User: The target is the probable functional amyloid protease FapD from Pseudomonas aeruginosa.

Target sequence: ATLGFPALPGGGLVYKQVQSIRERRFADLVEQKTDFSCGAAALATILEKAYGAPLDEQAVIQGMLAHADPEIVRTQGFSMLDMKRYVESMGMRARGYRIEAAQLEQLKIPAIVLMEIRGYKHFVVLQRTQGEYVYVGDPALGHKRYALTEFAKGWNGIVFAVIGQGYDRGNPLLTPPEPLTARNRLDRFKPVRDAELMEFGFIQSDFF

Starting minibinder: NRASRSSRSYDTRFLALLLASLFEQYGISEDSPEARRLIRLFKEGAGGDRRAMREFERAFRRFVRELKQ

A model of the two together, with the target as the first chain:
């Protein structure tokens, strides 16, 4: 919770609204703490919410480092291979699958994808594809919805899936919340949200 | 691509996490001479000293090479 707004007569109401918006934005997601840790945060999200393993970002980083070259990690971050090796060291399975954009709706489990937007490569949780929309849990930006055509422009066709016993078929990653929209109200209780402005800001990657 | 905020080369918070994780994973005391040198070079480089950052990068590569032994 962050201030940054002038005090209002209902100051407690504004504070509660801001916390509710941020809680919805990152509901069920591990938020990344650094620019290069999005893969660790995305993987922690799946391990925690779909498999019940209470691992945070740092635990996943440490686990992946056991099987990764630290100099490559320093300069390039973690790869899907780093994720696979860690998941397998835990006794689970993980595989990358090449999938056409038209087939994404057939994917019925949460997965990790690498998206590229304006030259920035970023791991996100692919939560659901429905019709013309793709719903992702972005460790940096929270829940996002993309037109399928826009998603496909920045995606290499690979999904990374964790596969194992203990998968919770009712996990909350499969029912992402709708992201906030630009037609929101303009009264004083709603416009105090830096998080809402971030979603309708001019460059989404300004926060990376 | 210019003025992009998604730069990989200067994520100092990630570098701090990475360094701390490696020390813990390999049982390296932060008080050892090598760890203290790495930490010093990192802090100076994160503070804007570009020569210290390049020295950190070289020291880090040597450190990683020695872990493989």
């Amino acid at each position: 919770a962050t201030l940054g707004f002038p005090a209002l007569p209902g100051g407690g109401l504004v504070y509660k609204q801001v916390q509710s918006i941020r809680e919805r934005r990152f509901a069920d997601l591990v938020e990344q703490k650094t620019d290069f840790s999005c893969g660790a945060a995305a993987l922690a999200t799946i391990l925690e919410k779909a498999y019940g393993a209470p691992l945070d970002e740092q635990a996943v980083i440490q686990g992946m480092l056991a099987h990764a070259d630290p100099e490559i990690v320093r300069t390039q971050g973690f790869s899907m291979l780093d994720m696979k090796r860690y998941v397998e060291s835990m006794g689970m399975r993980a595989r990358g699958y090449r999938i056409e954009a038209a087939q994404l709706e057939q994917l019925k489990i949460p997965a990790i994808v690498l998206m590229e937007i304006r030259g920035y490569k970023h791991f996100v949780v692919l939560q659901r594809t429905q019709g013309e929309y793709v719903y992702v849990g972005d460790p940096a930006l929270g829940h996002k919805r993309y037109a399928l055509t826009e998603f496909a422009k920045g995606w290499n066709g690979i999904v990374f899936a964790v596969i194992g016993q203990g998968y919770d078929r009712g996990n909350p990653l499969l029912t992402p919340p709708e992201p906030l929209t630009a037609r929101n109200r303009l009264d004083r209780f709603k416009p105090v949200r830096d998080a809402e402005l971030m979603e309708f800001g001019f460059i989404q990657s300004d926060f990376f | 691509n210019r003025a992009s905020r998604s730069s990989r080369s200067y994520d100092t918070r990630f570098l701090a996490l990475l360094l701390a994780s490696l020390f813990e994973q390999y049982g390296i005391s932060e008080d050892s001479p090598e760890a203290r040198r790495l930490i010093r070079l990192f802090k100076e480089g994160a503070g804007g000293d570009r020569r210290a950052m390049r020295e950190f990068e070289r020291a880090f590569r040597r450190f990683v090479r020695e872990l493989k032994q």

Expert: All structures and outcomes here are computed predictions, not laboratory measurements.

User: What does S9F/F14Y/L18Y/F60I do to the binder?

Expert: Predicted affinity is far lower, so the starting design remains the baseline. Originally, binder F14 lies against target T34, F36, V73 and F78, binder L18 and F60 both meet target R74, and binder S9 grazes target F36. The mutant cannot be placed reliably. Tyrosine hydroxyls may suit these largely nonpolar contacts poorly, but no mutation is isolated.

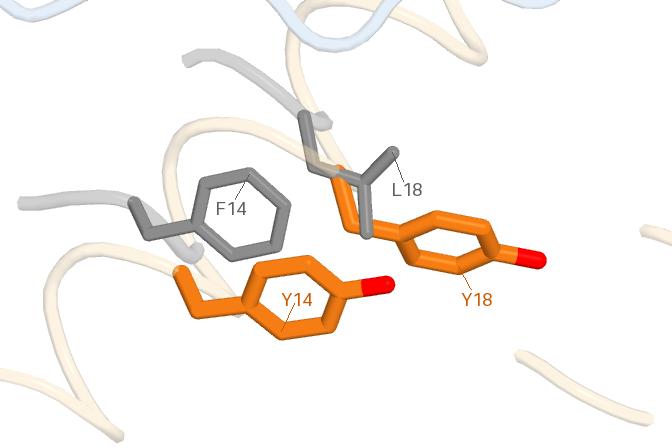
F14Y and L18Y, with the old binder overlaid on the new pose; old side chains are gray, new ones orange, and target residues, where drawn, blue. Only one of the repeated predictions is pictured each time, with dashes for its possible hydrogen bonds; the text goes by what most predictions agree on, which may be fewer bonds.

User: What about E57D?

Expert: Predicted affinity is higher, and this becomes the baseline. In helix 3, binder D57 keeps the glutamate's packing and salt bridge with target R74. The shorter acid may lose less freedom on pairing, though the contacts alone don't explain the gain.

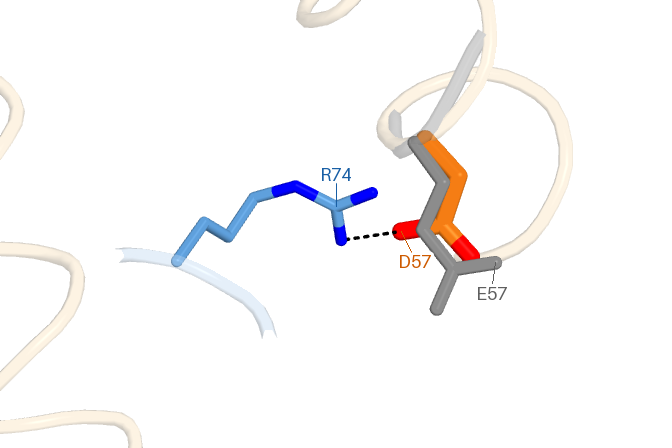
Binder E57D beside target R74.

User: And F14Y/S21T?

Expert: This step gives far lower predicted affinity and is dropped. Binder S21 only brushes target Q62 and L65, whereas binder F14 is well surrounded, and the mutant has no dependable pose. F14Y recurs from the first step, making it the likelier cause, without proof.

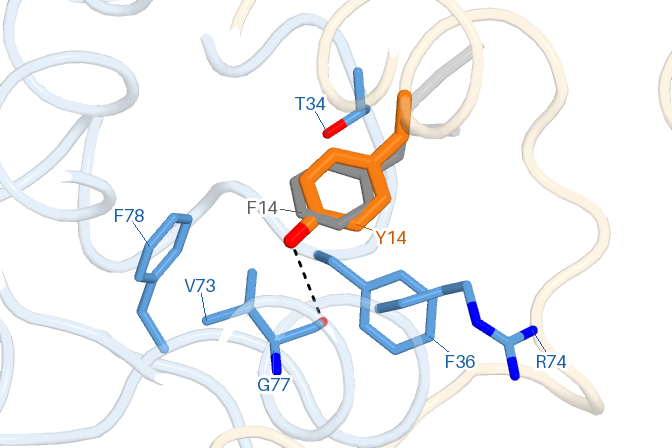
F14Y among target T34, F36, V73, R74, G77 and F78.

User: How does Q25L fare?

Expert: Predicted affinity is slightly higher, so it is kept. In helix 1, binder Q25 rests on target A66, while leucine also reaches target L65. A nonpolar side chain plausibly matches these nonpolar neighbors better.

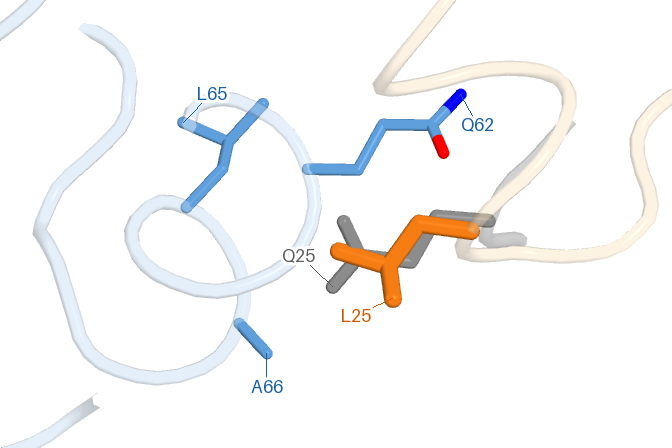
Q25L with target Q62, L65 and A66.

User: What happens with L17M/L18I?

Expert: The pair brings higher predicted affinity and joins the baseline. Binder M17 retains target Q58 and adds I61, while binder I18 meets target V73 as well as L65 and R74. The binder shifts, and its E24 loses a hydrogen bond to target Q62. Better hydrophobic fit along helix 1 may outweigh that loss, though neither mutation can take sole credit.

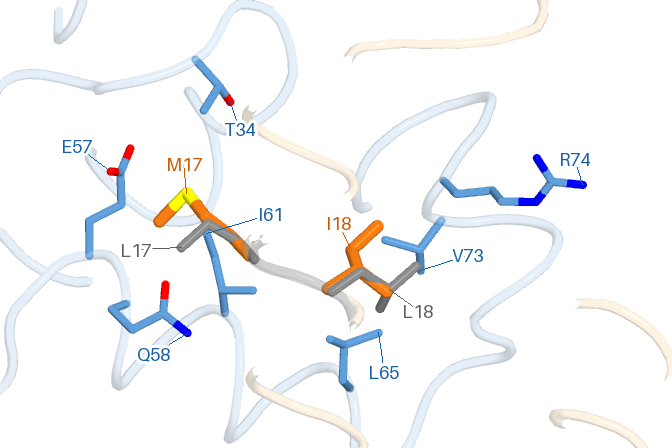
L17M and L18I near target Q58, I61, L65, V73 and R74.

User: What does A20E do?

Expert: Predicted affinity is about the same, and the baseline stands. Binder A20 has no stable contact, and glutamate merely skims target Q58. Elsewhere, binder R2 gains a salt bridge to target D35 as binder R61 loses its bridge to target E71.

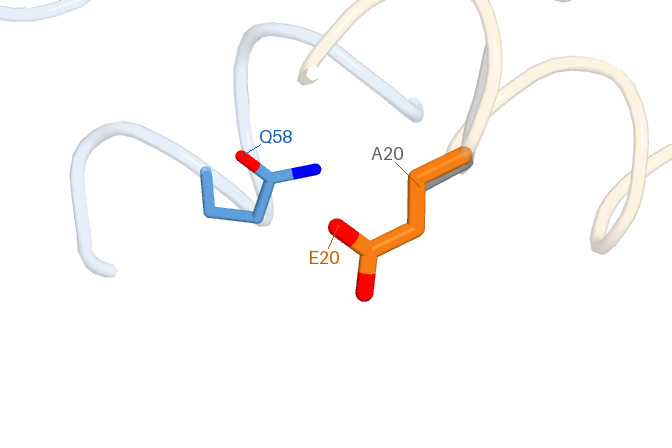
A20E beside target Q58.

User: And Y10D/D11L/A20E/S21A?

Expert: Predicted affinity is slightly higher, and all four carry forward. Unlike the tyrosine, binder D10 engages target T34 and hydrogen-bonds to the backbone of target D35, despite their like charges. Binder L11 still touches target F36 but removes an acid near target D35, plausibly a better match. Binder E20 grazes target Q58, while binder A21 gives up serine's hydrogen bond to it. The pose also moves, leaving individual contributions uncertain.

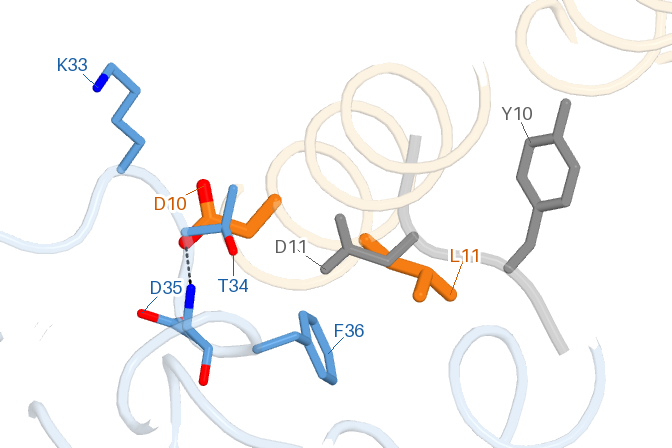
Y10D and D11L with target K33, T34, D35 and F36.

User: What comes of E24N?

Expert: It enters the baseline with slightly higher predicted affinity. Binder N24 touches target Q62 less than glutamate does, but the binder resettles and its F14 reaches target G77. Any benefit may therefore be indirect.

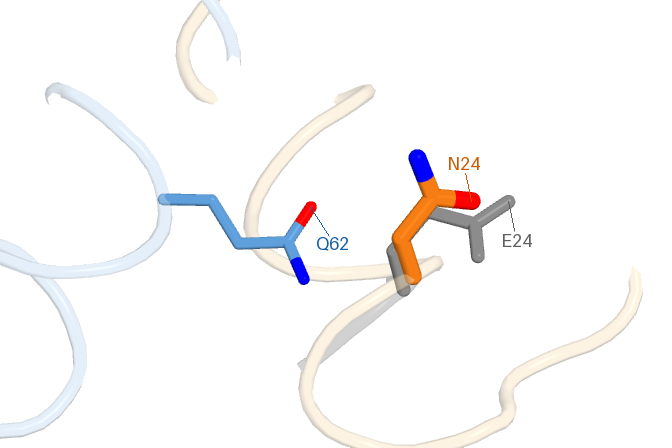
E24N beside target Q62.

User: How about S7E?

Expert: Predicted affinity is essentially unchanged, so serine stays. Neither residue at this binder loop position holds a contact with the target.

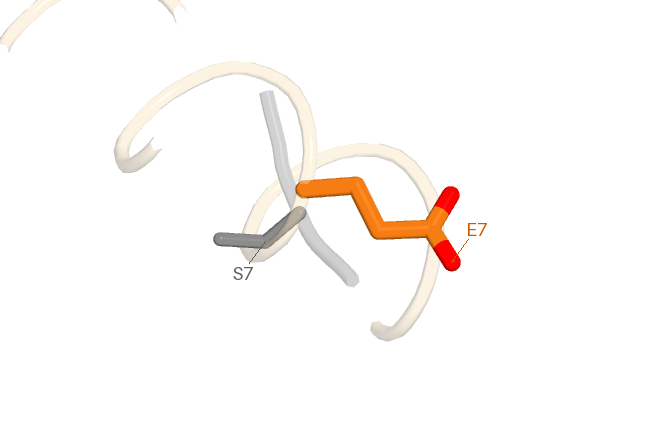
S7E in the binder.

User: And the charge reversal E44R?

Expert: Predicted affinity stays level, and the mutation is not kept. This position in binder helix 2 has no lasting target contact with either charge, although the pose shifts and trades contacts elsewhere.

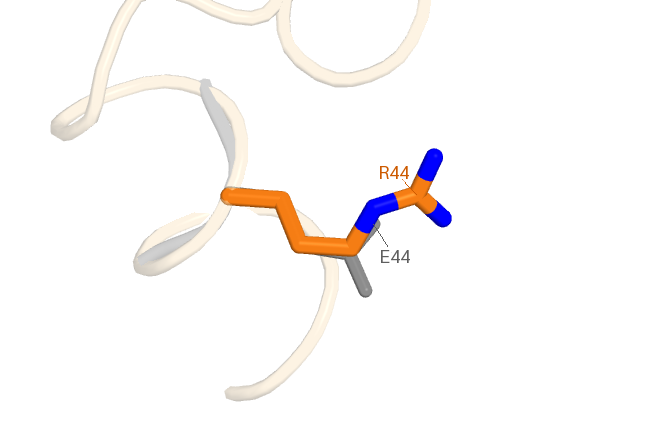
E44R, with the old binder overlaid on the new pose.

User: What does N24Q change?

Expert: Very little in predicted affinity, so the binder keeps N24. Both amides only brush target Q62, and the extra length appears to add nothing there.

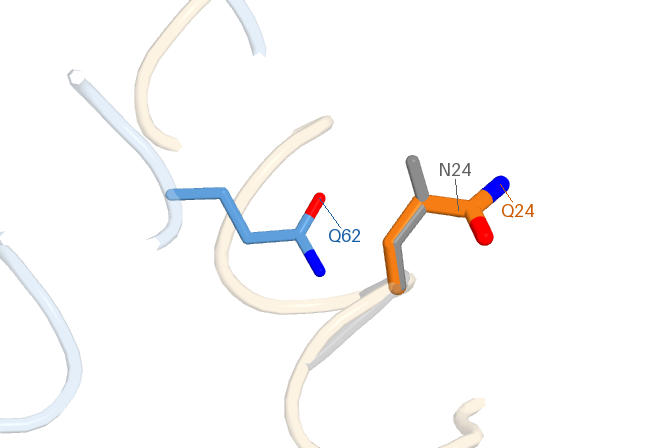
N24Q beside target Q62.

User: What about R2T?

Expert: Predicted affinity is similar, leaving the baseline in place. Binder T2 meets target Y120, where arginine has no steady partner, and binder R5 hydrogen-bonds to the backbone of target R118 and G119. Such loop contacts may be too loosely held to matter.

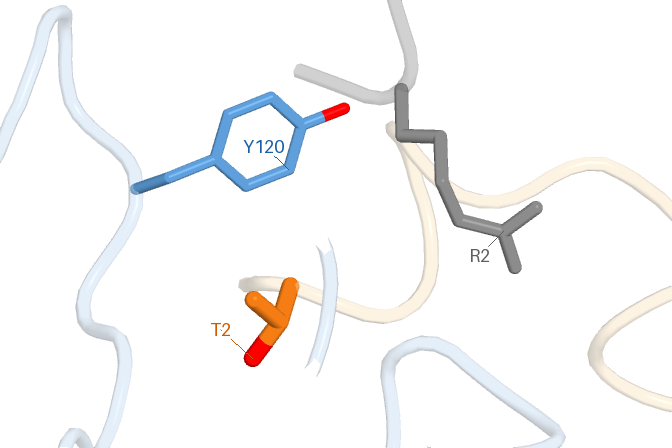
R2T near target Y120.

User: And S4L?

Expert: There is no real change in predicted affinity, and it is set aside. Neither serine nor leucine in this binder loop settles against the target, so the added nonpolar surface has no evident partner.

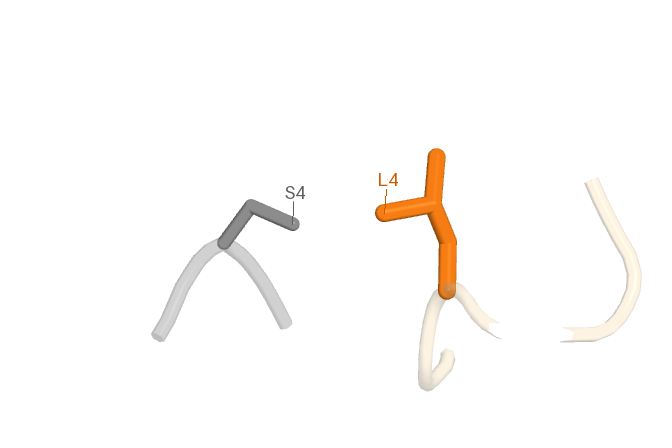
S4L, with the old binder overlaid on the new pose.

User: How does A3M/D10N/L15Y/V64F fare?

Expert: Predicted affinity is far lower, and the baseline holds. Binder M3 finds target F202, D206 and F207, binder N10 adds a hydrogen bond to target D35, and binder Y15 extends beyond target R74 to Q204 and F208. However, binder F64 scarcely meets target P70, where valine packs, and binder I18 loses target V73 and R74. The bulkier residues may push the binder off its central contacts, but none can be blamed individually.

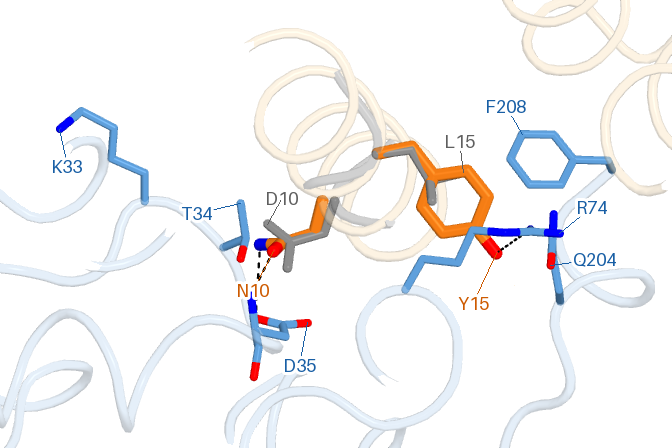
D10N and L15Y with target K33, T34, D35, R74, Q204 and F208.

User: What happens with R5P?

Expert: Predicted affinity is about equal, so it is not adopted. Proline contacts target F36, whereas binder R5 has no stable partner. The pose shifts and binder I18 loses target V73 and R74, possibly offset by new loop contacts.

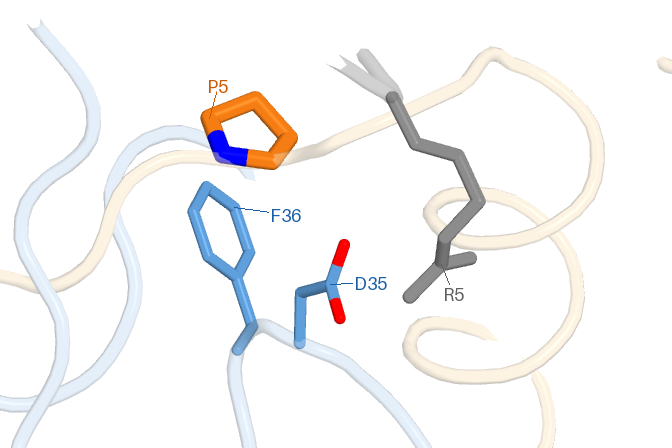
R5P near target D35 and F36.

User: And L25K?

Expert: Far lower predicted affinity results, so leucine stays. Binder L25 lies across target Q62, L65 and A66; lysine retains only A66, adding a hydrogen bond to its backbone. As the binder moves, its R13 loses the backbone bond to target K33, and its F14 loses target V73 and G77. A charge here probably disrupts nonpolar packing that helps seat helix 1.

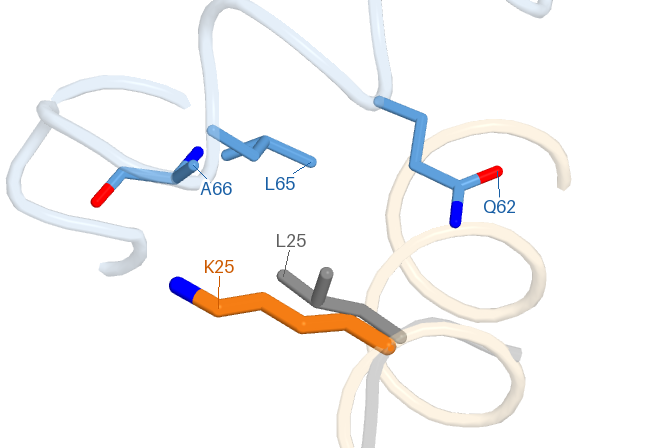
L25K with target Q62, L65 and A66.

User: What about R2P/D10Y/L11D/F42L?

Expert: Predicted affinity is roughly unchanged, and the baseline is retained. Binder Y10 loses aspartate's contacts with target T34 and D35, while binder D11 still meets target F36. Binder P2 grazes target Y120 and F202, and binder position 42 stays out of contact. Restoring the original residues at 10 and 11 has little apparent cost in this combination, suggesting that both positions are tolerant.

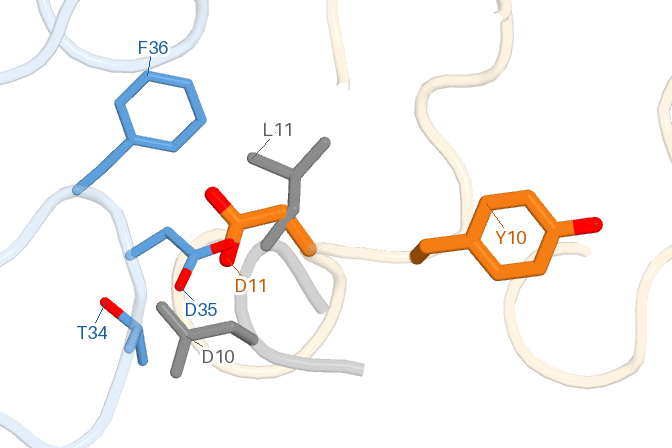
D10Y and L11D with target T34, D35 and F36.

User: Which design is best overall?

Expert: The baseline carrying Y10D/D11L/L17M/L18I/A20E/S21A/E24N/Q25L/E57D is best. Its predicted affinity is far higher than the starting design's, and its interface is modelled with confidence.

Final sequence: NRASRSSRSDLTRFLAMILEALFNLYGISEDSPEARRLIRLFKEGAGGDRRAMREFDRAFRRFVRELKQ

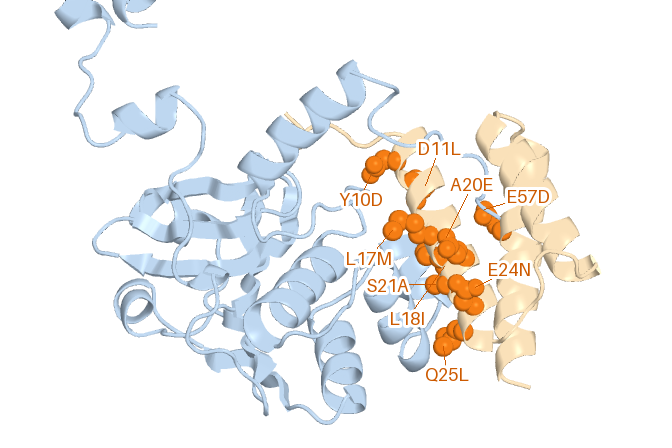
The final complex, with the target pale blue, the binder pale orange and side chains that differ from the start as orange spheres.

User: What does this target want from a binder?

Expert: The predictions favor a nonpolar face on binder helix 1. That means phenylalanine at 14 against target F36, V73 and F78, methionine and isoleucine together at 17 and 18 against target I61, L65 and V73, and leucines at 22 and 25 around target L65. At the edge, binder D10 and R13 hydrogen-bond to the target backbone, though D10 appears replaceable.

On helix 3, they favor a short acid at binder 57 for target R74. Binder F60 and V64 cover target P70, and binder R61 pairs with target E71, although none of these is varied alone.

The predictions argue against lysine at binder 25 and, less certainly because the mutations come in groups, against tyrosine at 14 or larger aromatics at 15, 18 and 64. Single mutations in the binder's N-terminal loop or at 44 offer little, even when they add modelled contacts.